Biochemist: The target is thioredoxin domain containing 9, from Homininae: MEADASVDMFSKVLENQLLQTTKLVEEHLDSEIQKLDQMDEDELEHLKEKRLEALRKAQQKFLKGKACFLKRVILA

The starting design is a 90-residue minibinder: SLSKSALKKLRIRIIVKVVRRKFKDADEDEKEVVEELIDDFRDEVLGDEGRRRRRRRRRRRYSRRLRRLEYKVEIVLEVASVRFKKILSD

In silico complex, binder last:
Amino acid sequence: MEADASVDMFSKVLENQLLQTTKLVEEHLDSEIQKLDQMDEDELEHLKEKRLEALRKAQQKFLKGKACFLKRVILA
Amino acid sequence: SLSKSALKKLRIRIIVKVVRRKFKDADEDEKEVVEELIDDFRDEVLGDEGRRRRRRRRRRRYSRRLRRLEYKVEIVLEVASVRFKKILSD
Repeated sequence: MEADASVDMFSKVLENQLLQTTKLVEEHLDSEIQKLDQMDEDELEHLKEKRLEALRKAQQKFLKGKACFLKRVILA
Repeated sequence: SLSKSALKKLRIRIIVKVVRRKFKDADEDEKEVVEELIDDFRDEVLGDEGRRRRRRRRRRRYSRRLRRLEYKVEIVLEVASVRFKKILSD
């Protein structure tokens, strides 16, 4: 009975968090889609390439950042 | 707290649901594009690069209209994924 109530409360907290996350993603996408709808094919292609390049650099920077952080810690 | 595998499945579930909703008014050709890109996204998140590569290799060239949609959906999927991760890290 008390264990059932505890599981039920946990389930409600998780469900509310999922609904909130879904809503926040939807609201953000509404704003972004509105911007994308104003772009032609060339602008969209350029934006896609720009975002892919930024992702590639961020991933590369993350790996180099680990090595750079270690070097700074050792030299300091 | 959620396991890493459960978190990946949750990300797919929410993002796919939202993307399908945002493109619900698409015609049949457009929905096919959206669904192929969703499959690419799912395979990428789950790490099935073999299936993703085979799908992309099979993919025919799209018209200008469908290629514009392809770019838009790819950006939307990326933006949604980044937003989802940011919300969960807070």

Where do they meet?

Structural biologist: Binder helices 1 and 4 lie against a mostly helical surface. The target offers a hydrophobic strip, including L18, V25, L29, L36 and L44, bordered by acidic E26, D30, D37 and E41 and basic K48 and R51. All structures and outcomes here are computed predictions, not measurements. Each mutant is compared with the template, the best design so far. Swaps name binder residues, and their contact partners are the target's.

Biochemist: What do R64P and E78R do?

Structural biologist: The mutant ranks lower, with no reliable pose. E78 loses its salt bridge to the target's R51, and arginine there would face a like charge. R64 only grazes E41, but proline could disrupt helix 4, so either swap may be responsible.

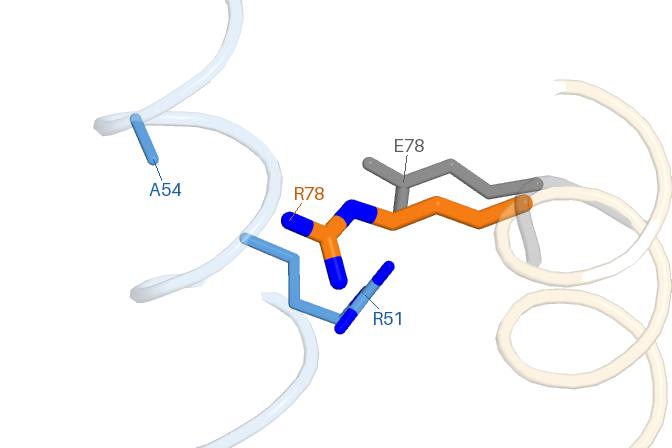
E78R laid onto the template's pose near target R51 and A54, with the old side chain gray, the new one orange and target residues blue. Only one of the repeated predictions is pictured each time, with dashes for its possible hydrogen bonds; a bond that most other predictions lack is treated as absent in the text.

Biochemist: And L10M with R83P?

Structural biologist: The ranking holds steady. In helix 1, M10 only brushes L18, which leucine packs against. P83 keeps V25 but loses H28, while the binder's K22 picks up L29. Proline may be tolerated because it lies near the end of helix 4.

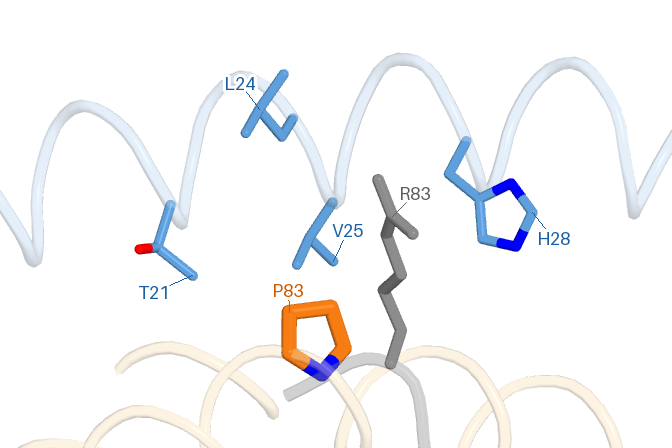
R83P with target T21, L24, V25 and H28.

Biochemist: Y71H and R83T?

Structural biologist: It is about as good a predicted binder. Y71 lies against E41, L44, E45 and K48; histidine keeps L44 and E45 and hydrogen-bonds to K48. T83 touches V25 and H28 just as arginine does, so that packing seems not to need a charge.

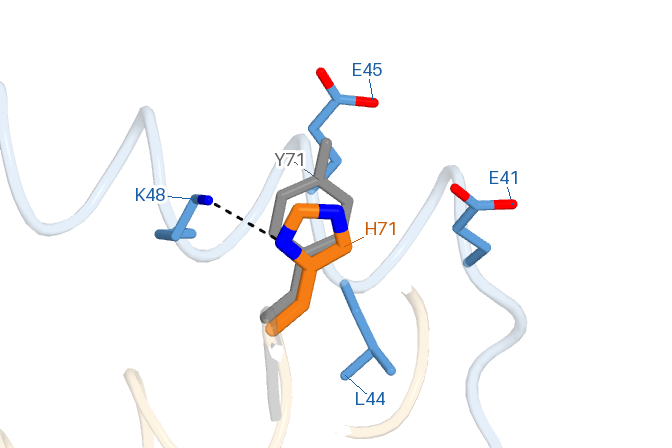
Y71H with target E41, L44, E45 and K48.

Biochemist: What about V19I and E74R?

Structural biologist: The modelled interaction gets weaker, and the pose becomes uncertain. V19, in helix 1, has no lasting target contact. E74 pairs with the target's K48, so reversing its charge plausibly brings repulsion, though the swaps aren't separated.

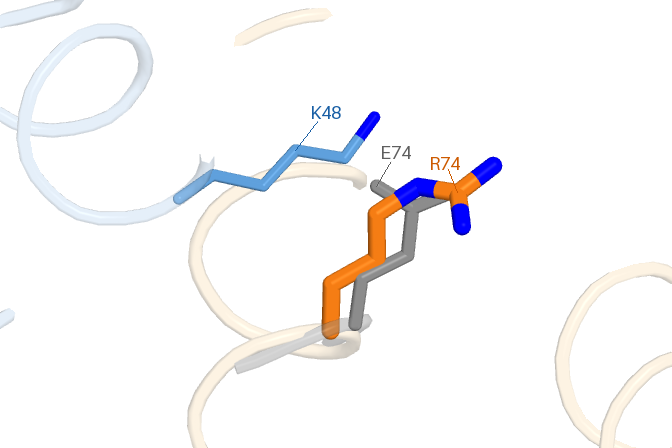
E74R laid onto the template's pose beside target K48.

Biochemist: Y71R with V79S?

Structural biologist: This ranks far higher and becomes the template. R71 keeps L44 and trades the ring's broad packing for a salt bridge with E45. Position 79 gives up packing on L29 and E32 for a serine hydrogen bond to H28. Both suit the strip's polar borders, and either could account for the gain.

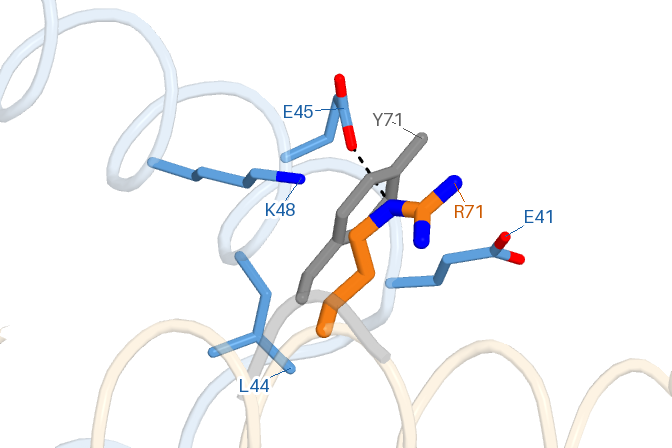
Y71R with target E41, L44, E45 and K48.

Biochemist: How do R71M and F84W fare?

Structural biologist: The ranking hardly moves. M71 loses the salt bridge but packs along E41, L44 and E45, and the binder's K72 gains L44. W84 rests on T21 as phenylalanine does. The bridge from position 71 appears replaceable.

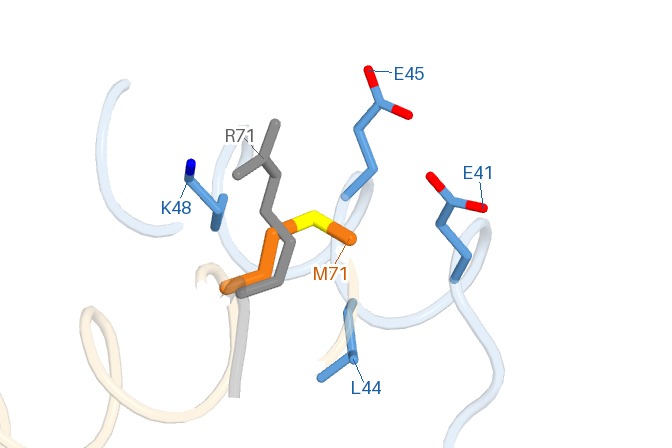
R71M with target E41, L44, E45 and K48.

Biochemist: I75E and A80I?

Structural biologist: That is a far poorer predicted binder, lacking a dependable pose. I75 nestles among L36, L44, L47 and K48, a largely greasy pocket where burying glutamate should be costly. A80 sits against L29, where isoleucine might not fit.

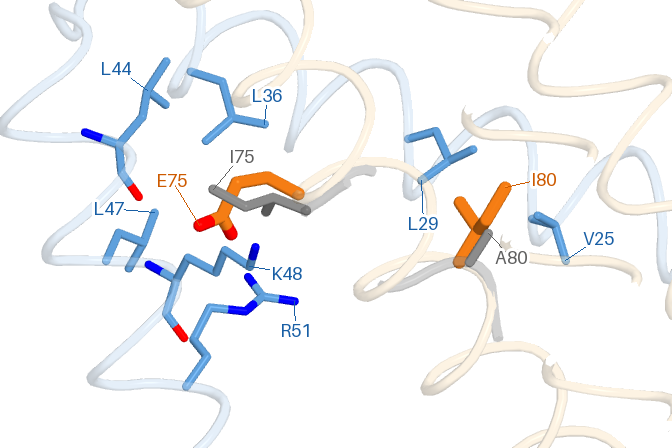
I75E and A80I laid onto the template's pose, with target V25, L29, L36, L44, L47, K48 and R51.

Biochemist: Take E74D, A80L and I87L together.

Structural biologist: They rank much lower, and no convincing complex forms. Aspartate shortens the reach toward K48, leucine reshapes position 87's contact with T21 and L24, and position 80 again grows beside L29. Crowding there would fit both mutants that enlarge it, but neither isolates it.

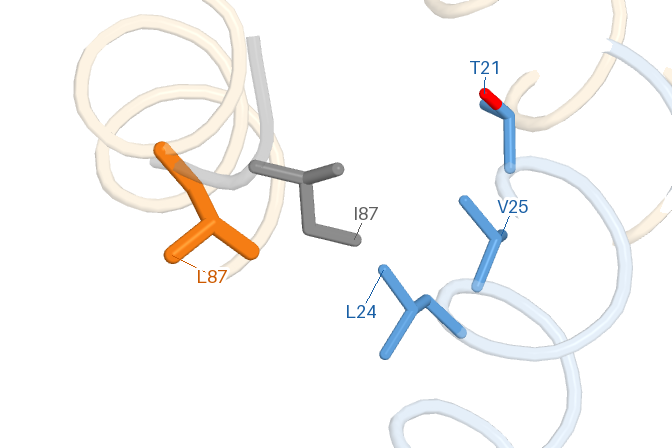
I87L with target T21, L24 and V25.

Biochemist: R71V, E74I and R83M?

Structural biologist: The mutant ranks about level with the template, though its pose shifts. V71 packs on L44 and K48, I74 leaves K48 for the target's V73, and M83 adds L24 to V25 and H28. The binder's S79 gains E32 and F84 gains V25, while R21 loses packing on E26 and R67 its bridge to E41. The new contacts may offset the lost ion pairs.

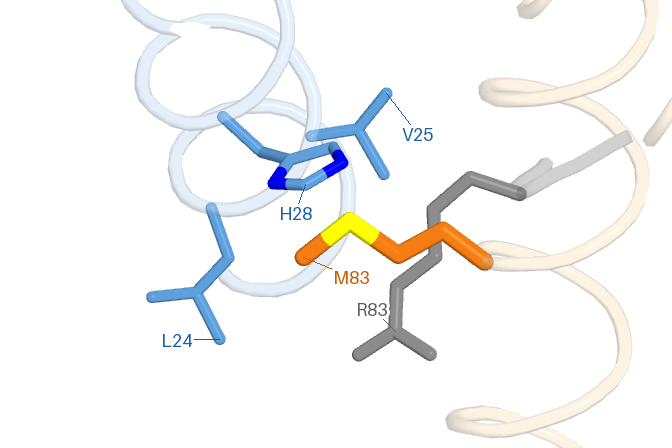
R83M with target L24, V25 and H28.

Biochemist: What happens with R67K and K72R?

Structural biologist: The modelled interaction gets much weaker, with no trustworthy pose. In the template, R67 pairs with E41, while K72 pairs with D37 and packs on L36. Both swaps keep the charge, so shape may matter, but the contacts don't settle why.

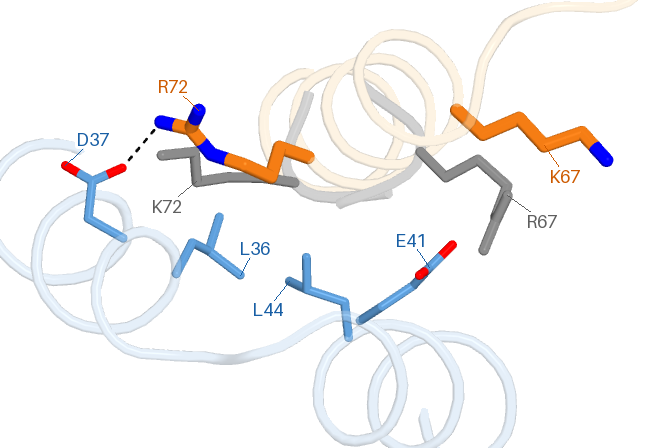
K72R and R67K with target L36, D37, E41 and L44.

Biochemist: V19N and I87V?

Structural biologist: This pair ranks far lower and leaves the placement unresolved. V19 only skims L29, but asparagine could destabilize helix 1. Valine offers T21 and L24 one carbon less than I87. Neither small contact clearly explains so large a drop.

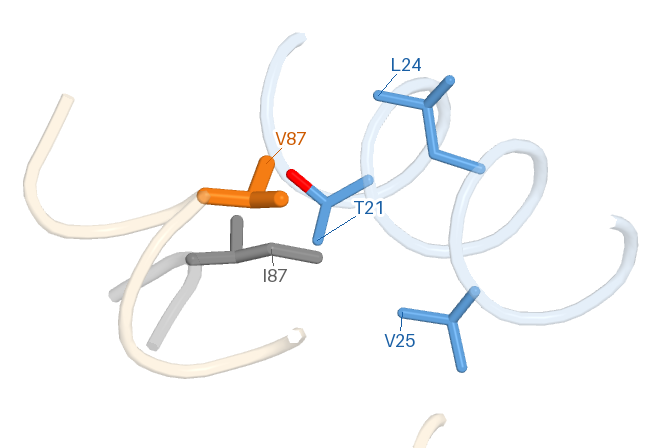
I87V with target T21, L24 and V25.

Biochemist: And R21Y plus R68P?

Structural biologist: A much poorer predicted binder results, without a settled pose. Tyrosine cannot replace R21's salt bridge to E26. R68 hydrogen-bonds to the target's backbone at D37 and M39, where a helix runs into a loop. Proline cannot make those bonds and may also kink helix 4.

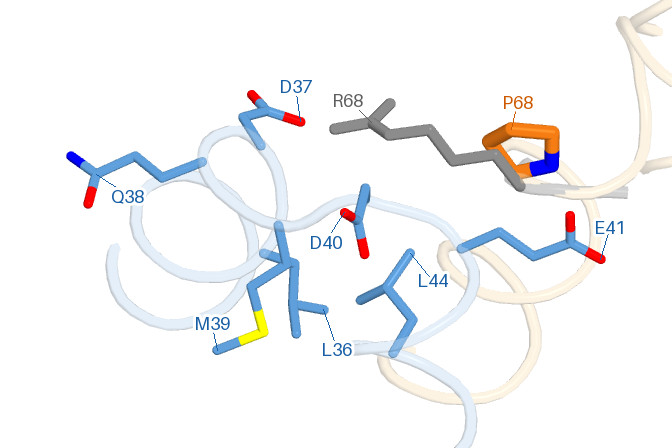
R68P laid onto the template's pose, with target L36, D37, Q38, M39, D40, E41 and L44.

Biochemist: K22H with E78Q?

Structural biologist: It ranks far lower, and the binder has no clear placement. K22 bridges to D30 and packs on E26 and I33, while E78 bridges to R51. Two largely neutral replacements remove both ion pairs, so their shares are unclear.

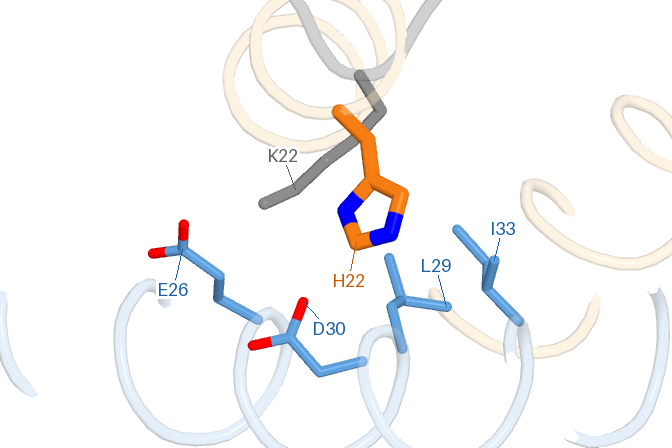
K22H with target E26, L29, D30 and I33.

Biochemist: V18I and K85L?

Structural biologist: The modelled interaction gets stronger, making this the template. I18 adds T22 and V25 to valine's contact with E26. K85 has no consistent partner, whereas leucine packs on A58, Q59 and F62. The binder's L7 also reaches F62, K72 gains L44, and S79 switches from H28 to E32, though R67's bridge to E41 goes. Broader hydrophobic burial is the likely benefit.

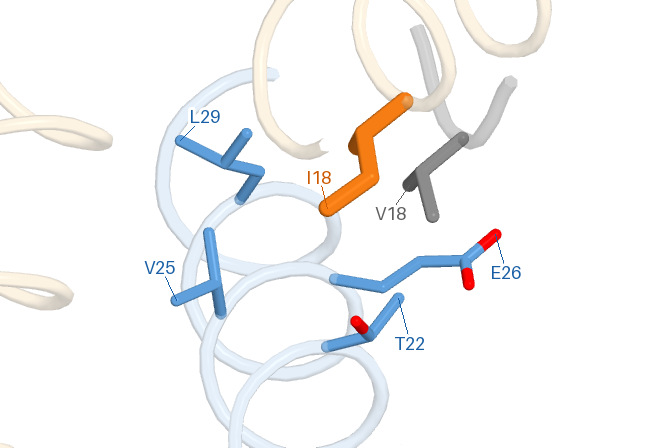
V18I with target T22, V25, E26 and L29.

Biochemist: What of E74Q, E78M and D90Q?

Structural biologist: This is a better predicted binder, and all three swaps carry forward. Q74 replaces the K48 salt bridge with a hydrogen bond. M78 adds K48 to its packing on R51 and L52, probably suiting the greasy stems of those basic residues. Terminal Q90 loses a backbone hydrogen bond to the target's R72, only grazing it and C68, and the binder's R64 loses a bridge to E41. Evidently these three positions need not be acidic.

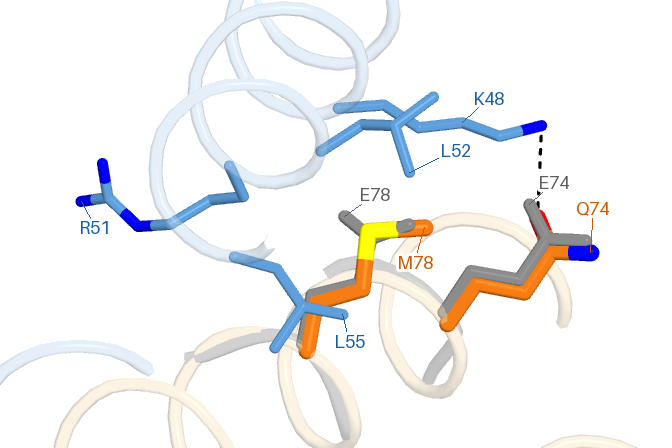
E78M and E74Q with target K48, R51, L52 and L55.

Biochemist: S1L and K22H?

Structural biologist: The mutant ranks lower. At the binder's tip, position 1 just exchanges a glancing contact with L70 for one with F69. H22 keeps I33 and hydrogen-bonds to D30, but loses lysine's salt bridges to E26 and D30. That loss is the likelier cause, since both mutants carrying K22H fall.

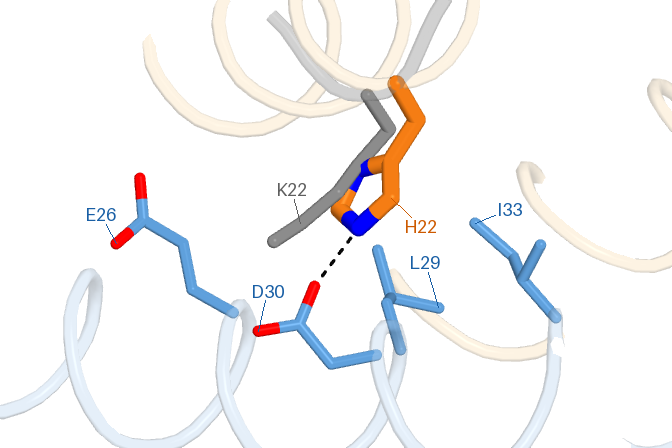
K22H with target E26, L29, D30 and I33.

Biochemist: Which design comes out best?

Structural biologist: The one carrying V18I, Y71R, E74Q, E78M, V79S, K85L and D90Q. It ranks far higher than the start, with a confidently predicted interface: SLSKSALKKLRIRIIVKIVRRKFKDADEDEKEVVEELIDDFRDEVLGDEGRRRRRRRRRRRYSRRLRRLERKVQIVLMSASVRFLKILSQ

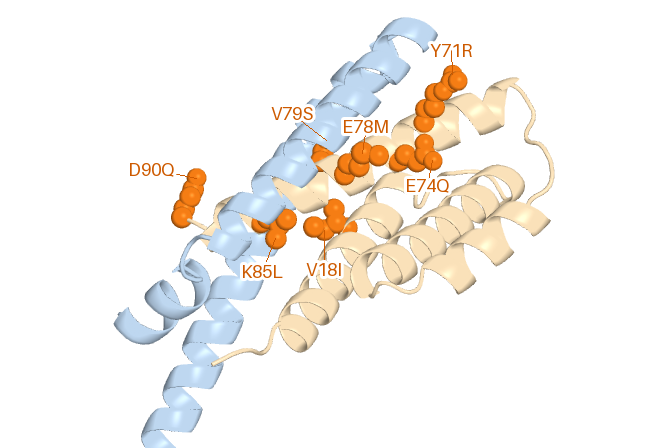
The whole final complex, target pale blue and binder pale orange, with side chains that differ from the start as orange spheres.

Biochemist: So what does this target want from a binder?

Structural biologist: The predictions favor a hydrophobic core with polar edges, though paired swaps leave individual roles inferred. On the binder, that means I75 in the pocket around target L36, L44 and L47, a small A80 against L29, and I87 on T21 and L24. I18, M78 and L85 extend the packing toward V25, L52 and F62.

At the edges, they favor binder R21 and K22 facing target E26 and D30, R68 on the loop backbone, K72 by D37, and hydrogen bonds from Q74 and S79. Binder positions 71 and 83 accept varied side chains. They disfavor charge at 75, bulk at 80, histidine at 22, proline at 64 or 68, and arginine at 74 or 78 opposite the target's K48 and R51. Even conservative swaps at 67, 72 and 87 appear only in mutants that rank far lower.